Nanobody mutations against an archaeal ArsR family regulator

A leucine in a loop at the very tail of the target stood out in this site, with side chains from two nanobody loops gathered around it in the starting model. The rest of the site was mostly helical, mixing hydrophobic residues with lysines. The target was an ArsR family transcriptional regulator from a Candidatus Woesearchaeota archaeon, possibly a single domain of it. All structures and outcomes here are model predictions, and none was checked by experiment.

Target sequence: MSKISEEKITKIKEEILSVLYEKSPKALFTKNIADLVIRDITFTQKLLLELEKKNLVSQVSKNSKGQDYLARKRWKLNPKVYSTYQKLV

Starting nanobody sequence: QVQLVESGGGLVQAGGSLRLSCAASGRTFEIALTGWFRQAPGKEREFVAAIFSLGGKTYYADSVKGRFTISRDNAKNTVYLQMNSLKPEDTAVYYCAAIRPGSLTSLPPSAFDYWGQGTQVTVSS

This is the structural model for those sequences.
């Protein structure tokens, strides 16, 4: 991947985190996040998984239905990340 | 990995103004808070101001409130410190510093993960 592409990915990741912060504590579906950052759903999910691997976001879409393979993932800021912004007074 | 580069320091007369810049590069999405410290010769590094990456909440040392303003330009990944009504006691090396998300209850220098090289500000009488 080129350096320009990597810089764009960084900015999109920042946008994703900003959206999740503004909507906290509500978790958002991947599609809703993709719409807000104006990117396709598959690319947005890839970035969310990368952010999750770095412990910046967390999935909330446990299969509460158990049988629904189509359960859509919901995302929020990792609780420790969110608390960073709440504890400094 | 994040790198921070300060600029905008220099020599200014008392009562004057300067604007410091802190440009961030690398994995900037990992930054929760960016701030400024300063250190005069023979003194301990002291907190000046800080701003959160999300929400934009700001913090200032009492000694600079009303004179200094911290802000950020998200598009440029740059944090600014506008310093007005400068006094000789503001003379110091000013450092940009940043913290990743974590246990953040205070802003001691040891809490900051990334540091710039510093930029000299000299305020003459």
């Amino acid at each position: 991947m080129s350096k320009i592409s990597e810089e764009k990915i960084t900015k999109i990741k920042e946008e994703i985190l900003s959206v999740l912060y503004e909507k906290s504590p509500k978790a958002l579906f991947t599609k809703n996040i993709a719409d807000l950052v104006i990117r396709d759903i598959t690319f947005t999910q890839k970035l969310l998984l990368e952010l999750e691997k770095k412990n910046l976001v967390s999935q909330v879409s446990k299969n509460s239905k158990g049988q629904d393979y189509l359960a859509r993932k919901r995302w929020k800021l990792n609780p420790k990340v969110y608390s960073t912004y709440q504890k400094l007074v | 990995q994040v790198q921070l580069v300060e600029s905008g320091g220099g020599l200014v007369q008392a009562g004057g103004s300067l604007r410091l810049s802190c440009a961030a590069s690398g994995r900037t999405f990992e930054i929760a808070l960016t701030g400024w410290f300063r250190q005069a010769p023979g003194k301990e590094r002291e907190f000046v101001a800080a701003i959160f990456s999300l929400g934009g909440k700001t913090y200032y040392a009492d000694s600079v409130k009303g004179r200094f303003t911290i802000s950020r330009d998200n598009a440029k990944n740059t944090v600014y410190l506008q310093m007005n009504s400068l006094k000789p006691e503001d003379t110091a090396v000013y450092y940009c510093a940043a913290i990743r998300p974590g246990s953040l209850t205070s802003l001691p220098p040891s809490a900051f993960d990334y540091w710039g090289q510093g930029t000299q500000v000299t305020v003459s009488s």

Residues are numbered sequentially along each chain, not by an antibody scheme. Each mutant was made from the running best and compared with it.

The first mutant changed the nanobody's Phe52 to Tyr and Tyr59 to Phe, both in CDR2, and was predicted to strengthen binding. Position 52 still lay against the target's Tyr85 and Leu88, but now also touched Thr84 and hydrogen-bonded to its backbone. Position 59 kept its packing on that tail leucine, Leu88, while losing a hydrogen bond to its backbone and contact with Val89. The hydroxyl may have been more useful at 52, though neither mutation was tried alone. Both were carried forward.

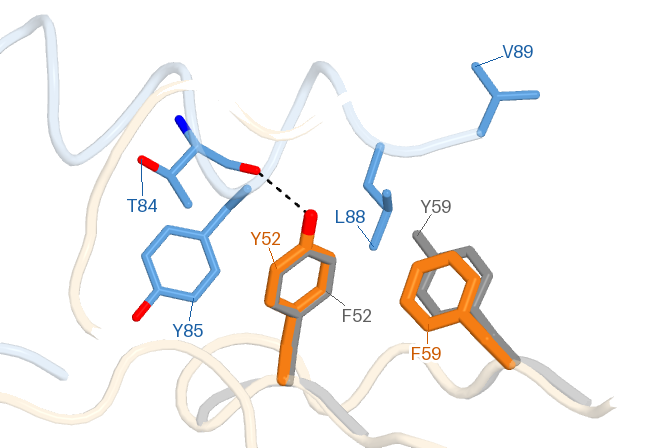
Phe52 to Tyr and Tyr59 to Phe beside target Thr84, Tyr85, Leu88 and Val89, with old side chains gray, new ones orange and target residues blue. These views use one predicted model apiece and draw its polar contacts as dashes; the text counts only contacts that most of the models share.

Leu54 to Ile in CDR2, paired with Leu104 to Gly in CDR3, came out behind in the prediction. Leu54 had nestled among the target's Leu17, Ser18, Tyr21 and Tyr85, and isoleucine no longer reached Leu17. Glycine gave up the contacts of Leu104 with target Thr84 and Leu88. Nanobody Pro101 gained contact with target Leu56, and Thr105 a backbone hydrogen bond with target Val89, but these apparently did not repay the lost packing.

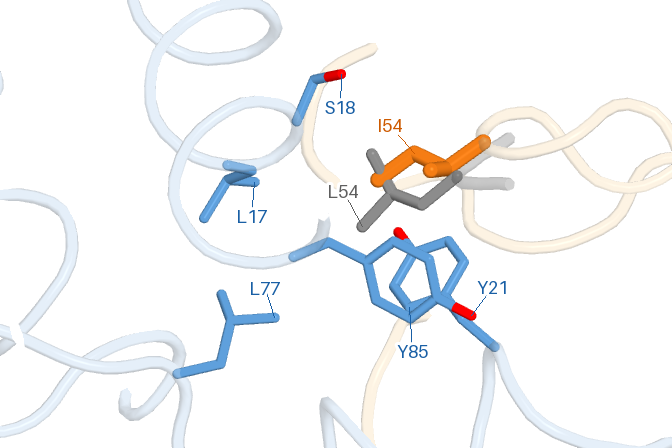
Leu54 to Ile among target Leu17, Ser18, Tyr21 and Tyr85.

Combining Gly26 to Ala in CDR1 with Leu54 to Ile was predicted to weaken binding greatly. Gly26 had only grazed the target's Thr10, and the mutant could not be placed reliably on the target. A less flexible CDR1, a poorer fit at 54, or both could have been responsible.

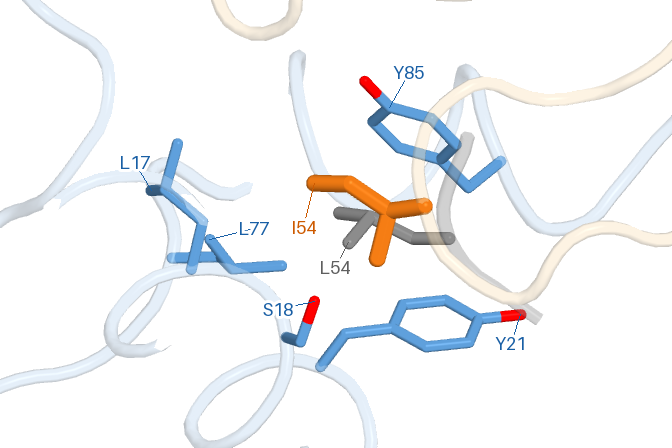
Leu54 to Ile, shown with target Leu17, Ser18, Tyr21 and Tyr85.

The calculation disfavored Ser106 to Phe in CDR3. Both side chains merely brushed the target's Leu88, so the ring added bulk without finding a surface to cover. The contacts did not otherwise explain the decline.

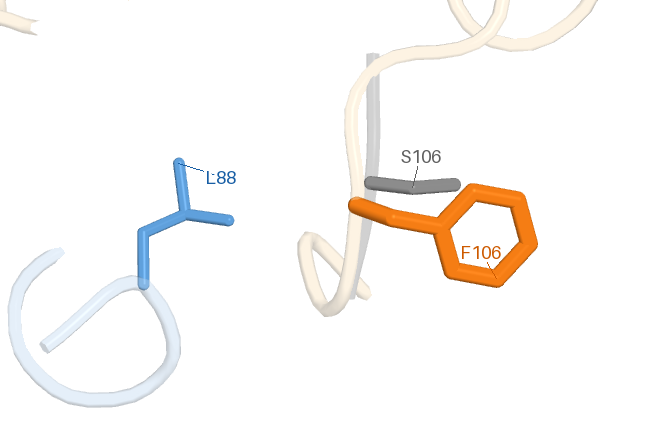
Ser106 to Phe near target Leu88.

Leu107 to Ile, also in CDR3, was predicted to be very harmful. Leucine had rested against the target's Leu88, whereas the mutant had no dependable bound arrangement. Isoleucine is similarly hydrophobic but branches closer to the backbone, which suggested that shape mattered here.

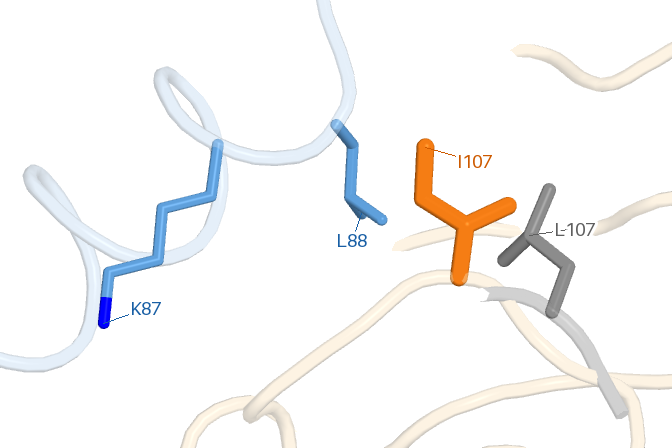
Leu107 to Ile beside target Lys87 and Leu88.

With Leu54 changed to Gly, the nanobody was expected to be a much weaker binder. The side chain that had filled the space among target Leu17, Ser18, Tyr21 and Tyr85 was gone, and no convincing complex emerged. This single mutation pointed to Leu54 as a hydrophobic anchor.

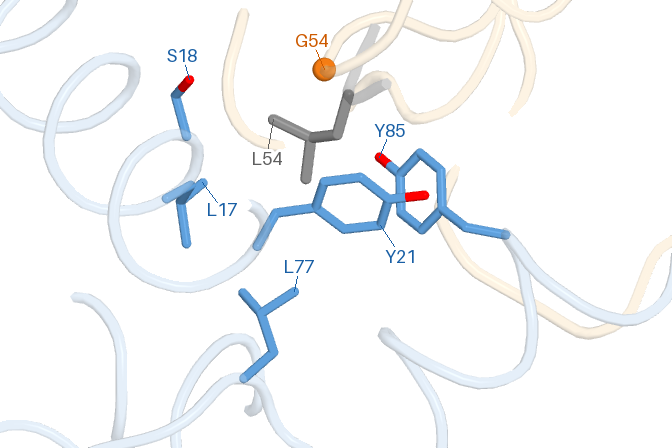
Leu54 to Gly, laid onto the earlier design's pose, with target Leu17, Ser18, Tyr21 and Tyr85.

Leu33 to Tyr in CDR1 fell far behind in the prediction. Leu33 had made only glancing contact with the target's Leu88, yet the mutation left the binding mode uncertain. There may have been too little room for a ring without disturbing its neighbors.

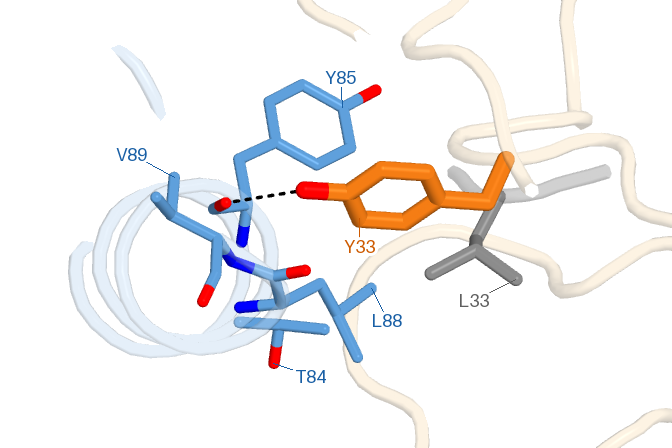
Leu33 to Tyr near target Thr84, Tyr85, Leu88 and Val89.

Changing Glu30 to Gln in CDR1 was predicted to weaken binding sharply. The glutamate had formed a salt bridge with the target's Lys54, and the mutant found no trustworthy placement. Glutamine is nearly the same size but neutral, so the charge probably mattered, perhaps especially because the nanobody's Arg27 also lay close to that lysine.

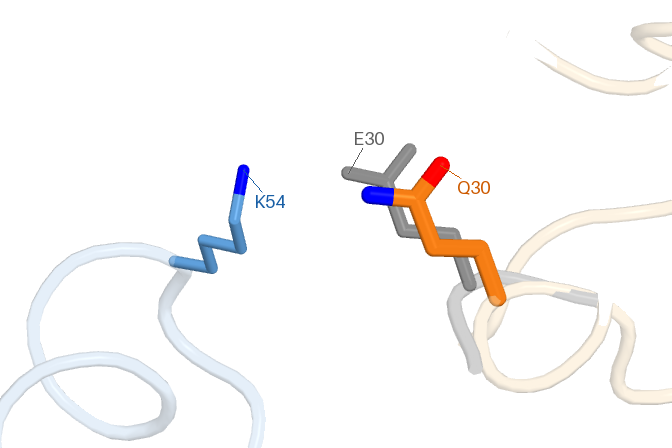
Glu30 to Gln beside target Lys54.

Leu107 to Gly was strongly disfavored by the calculation. It removed a side chain that had covered target Leu88, and the model could not settle on a complex. Together with the isoleucine result, this suggested a need for leucine's particular reach and shape.

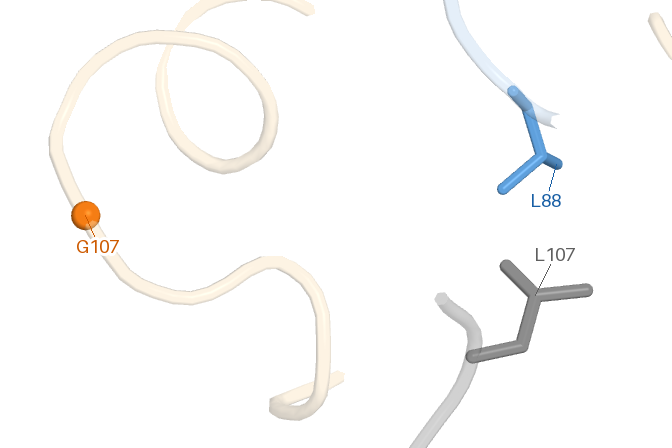
Leu107 to Gly, laid onto the earlier design's pose, with target Leu88.

Phe29 to Tyr in CDR1 was predicted to be helpful. The ring kept its place among the target's Thr10, Lys13, Leu51, Lys54 and Leu56, and contact with Glu14 appeared. A hydroxyl-tipped ring plausibly suited this hydrophobic patch with its charged rim, although no new hydrogen bond was seen. Tyr29 joined the running best.

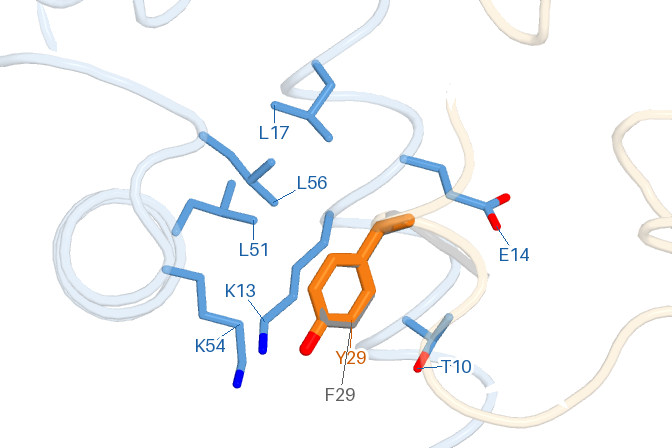
Phe29 to Tyr among target Thr10, Lys13, Glu14, Leu51, Lys54 and Leu56.

The CDR3 pair Gly102 to Phe and Leu107 to Thr was expected to make a far weaker binder. The backbone of Gly102 had hydrogen-bonded to target Thr84, and Leu107 had leaned on target Leu88, but the mutant's position on the target was unresolved. Crowding at 102 and a short, polar side chain at 107 were both plausible causes.

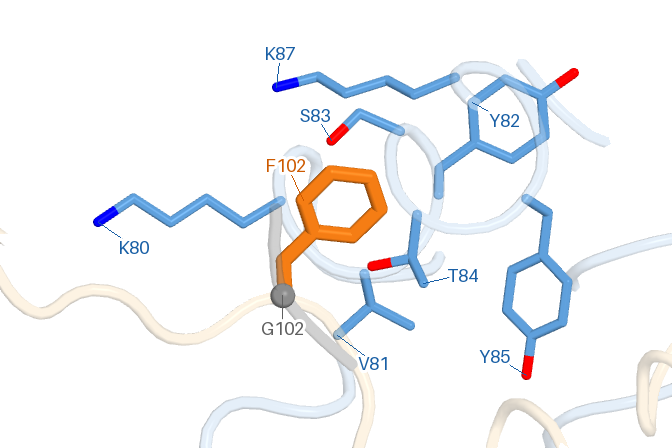
Gly102 to Phe, laid onto the earlier design's pose, with target Lys80, Val81, Ser83, Thr84 and Tyr85.

Leu33 to Tyr, now made alongside Tyr29, came out well behind in the prediction. Where leucine had scarcely met target Leu88, tyrosine lay against Thr84, Tyr85 and Leu88 and hydrogen-bonded to the backbones of Thr84 and Lys87. Nanobody Asn77, Pro101 and Ser103 also gained contacts. However, the nanobody's Tyr52 lost its hydrogen bond and packing with Thr84, and Leu104 lost touch with Thr84 too. The new ring seemed to compete with residues already serving that spot.

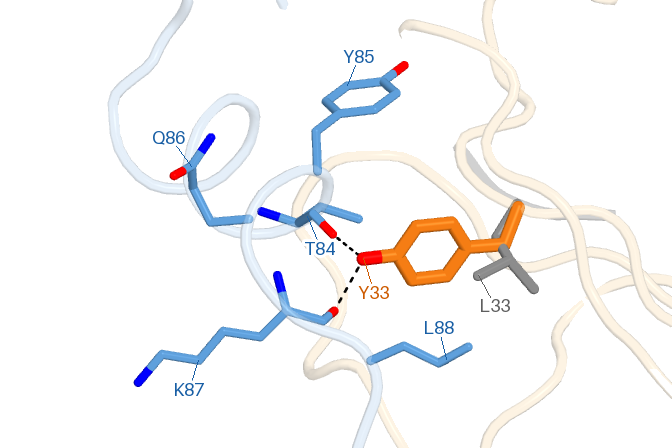
Leu33 to Tyr against target Thr84, Tyr85, Lys87 and Leu88.

The calculation favored Thr105 to Pro in CDR3. Threonine had only skimmed the target's Leu88, whereas proline sat against Thr84, Lys87 and Leu88 and made a backbone-to-backbone hydrogen bond with Val89. Nearby, nanobody Pro101 reached target Leu56, the Ser103 backbone bonded to Thr84, and Leu104 shifted from Thr84 to Ser83, while Tyr52 let go of Leu88. Proline restricts the backbone and may have held the loop in a shape matching the target's tail. This mutant became the running best.

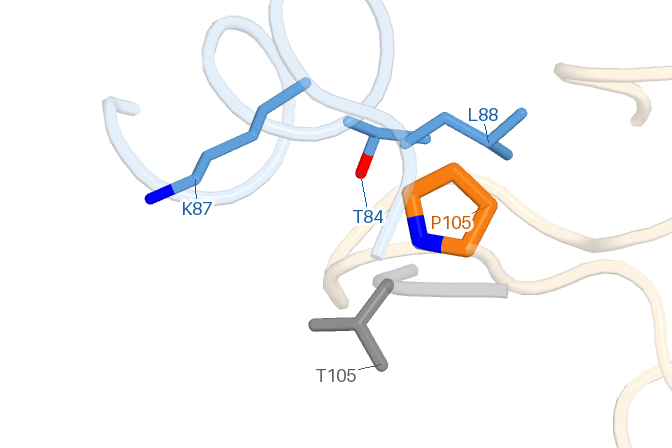
Thr105 to Pro, with the old binder laid onto the new pose, beside target Thr84, Lys87 and Leu88.

Gly102 to Asp was predicted to be very harmful. The backbone hydrogen bond at 102 switched from target Thr84 to Lys80, with no salt bridge to that lysine. Nanobody Pro101 picked up a hydrogen bond to Thr84, and Asn77 one to target Lys11, but Tyr29 lost contact with target Lys54 and Leu104 with Ser83. Adding a side chain probably forced this closely fitted loop to rearrange.

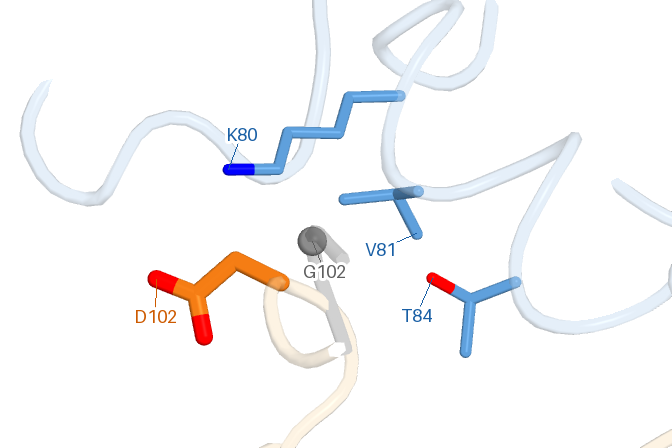
Gly102 to Asp near target Lys80, Val81 and Thr84.

Leu54 to Glu with Gly55 to Asn in CDR2 was predicted to weaken binding severely. Leu54 had occupied the pocket by target Leu17 and Tyr85, with Gly55 just at the edge of Tyr21, and the mutant gave no credible complex. Burying a charge there would likely be costly, though the loss of glycine may also have contributed.

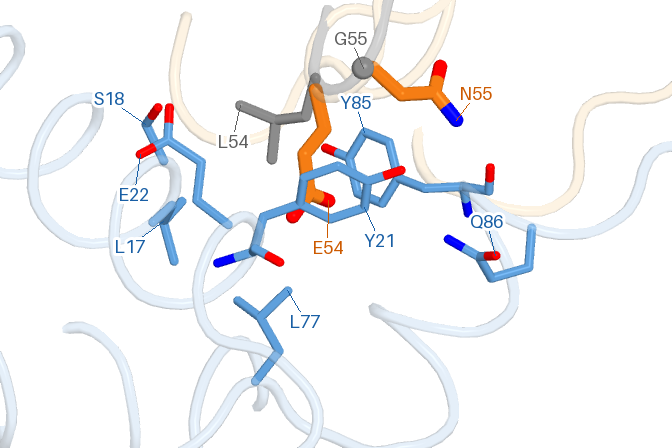
Leu54 to Glu and Gly55 to Asn, laid onto the earlier design's pose, with target Leu17, Ser18, Tyr21, Glu22 and Tyr85.

Ser103 to Thr together with Ser106 to Tyr in CDR3 was heavily disfavored by the calculation. Position 103 kept its backbone hydrogen bond to target Thr84, and position 106 still touched target Val89, so the contacts left the drop unexplained. As with phenylalanine earlier, a ring at 106 won no new partner.

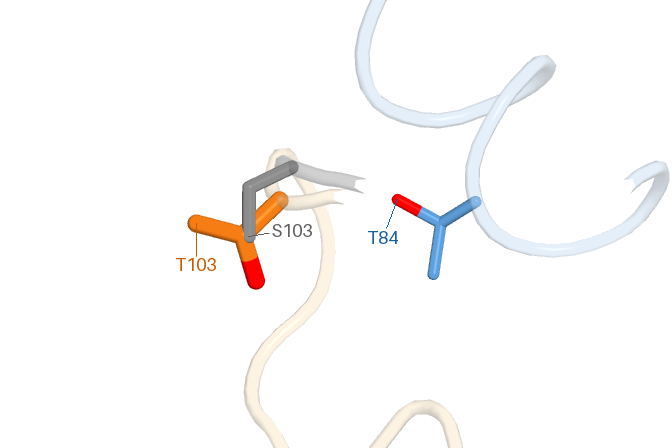
Ser103 to Thr beside target Thr84.

Changing Tyr29 to Phe, the starting residue, came out behind in the prediction. Both rings touched the same target residues, this time including Glu14. The preference for tyrosine thus held in both directions, but contact with Glu14 could not account for it alone.

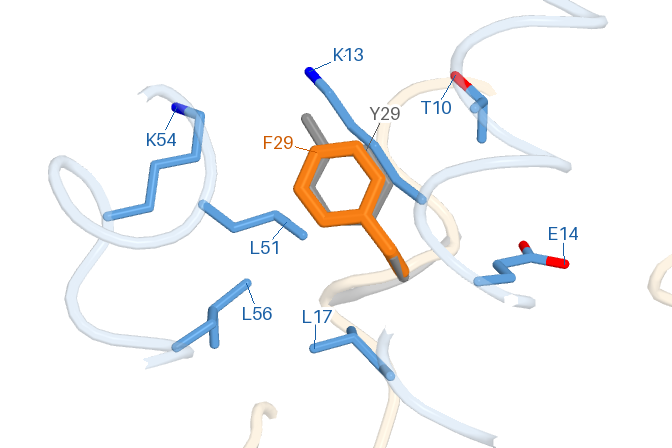
Tyr29 to Phe among target Thr10, Lys13, Glu14, Leu51, Lys54 and Leu56.

The best design overall carried Phe29 to Tyr, Phe52 to Tyr, Tyr59 to Phe and Thr105 to Pro. It was expected to be a much stronger binder than the starting nanobody, and its interface was modelled with confidence.

Final nanobody sequence: QVQLVESGGGLVQAGGSLRLSCAASGRTYEIALTGWFRQAPGKEREFVAAIYSLGGKTFYADSVKGRFTISRDNAKNTVYLQMNSLKPEDTAVYYCAAIRPGSLPSLPPSAFDYWGQGTQVTVSS

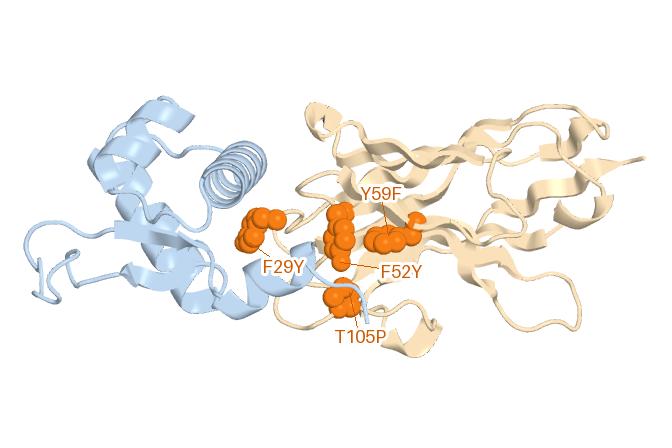
The whole final complex, with the target pale blue, the nanobody pale orange and side chains that differ from the start as orange spheres.

For this target, the predictions favored an aromatic residue at nanobody position 29, preferably tyrosine, against target Leu51 and Leu56, and a negative charge at 30 facing target Lys54. They favored leucine at 54 between target Leu17, Tyr21 and Tyr85, and at 107 on target Leu88. Along the target's tail, they preferred Tyr52 and Phe59 as a pair, with glycine at 102 and proline at 105 in a CDR3 whose backbone bonded to target Thr84 and Val89. They argued against shrinking or reshaping the leucines at 54 and 107, neutralizing Glu30, giving 102 a side chain, or placing rings at 33 and 106.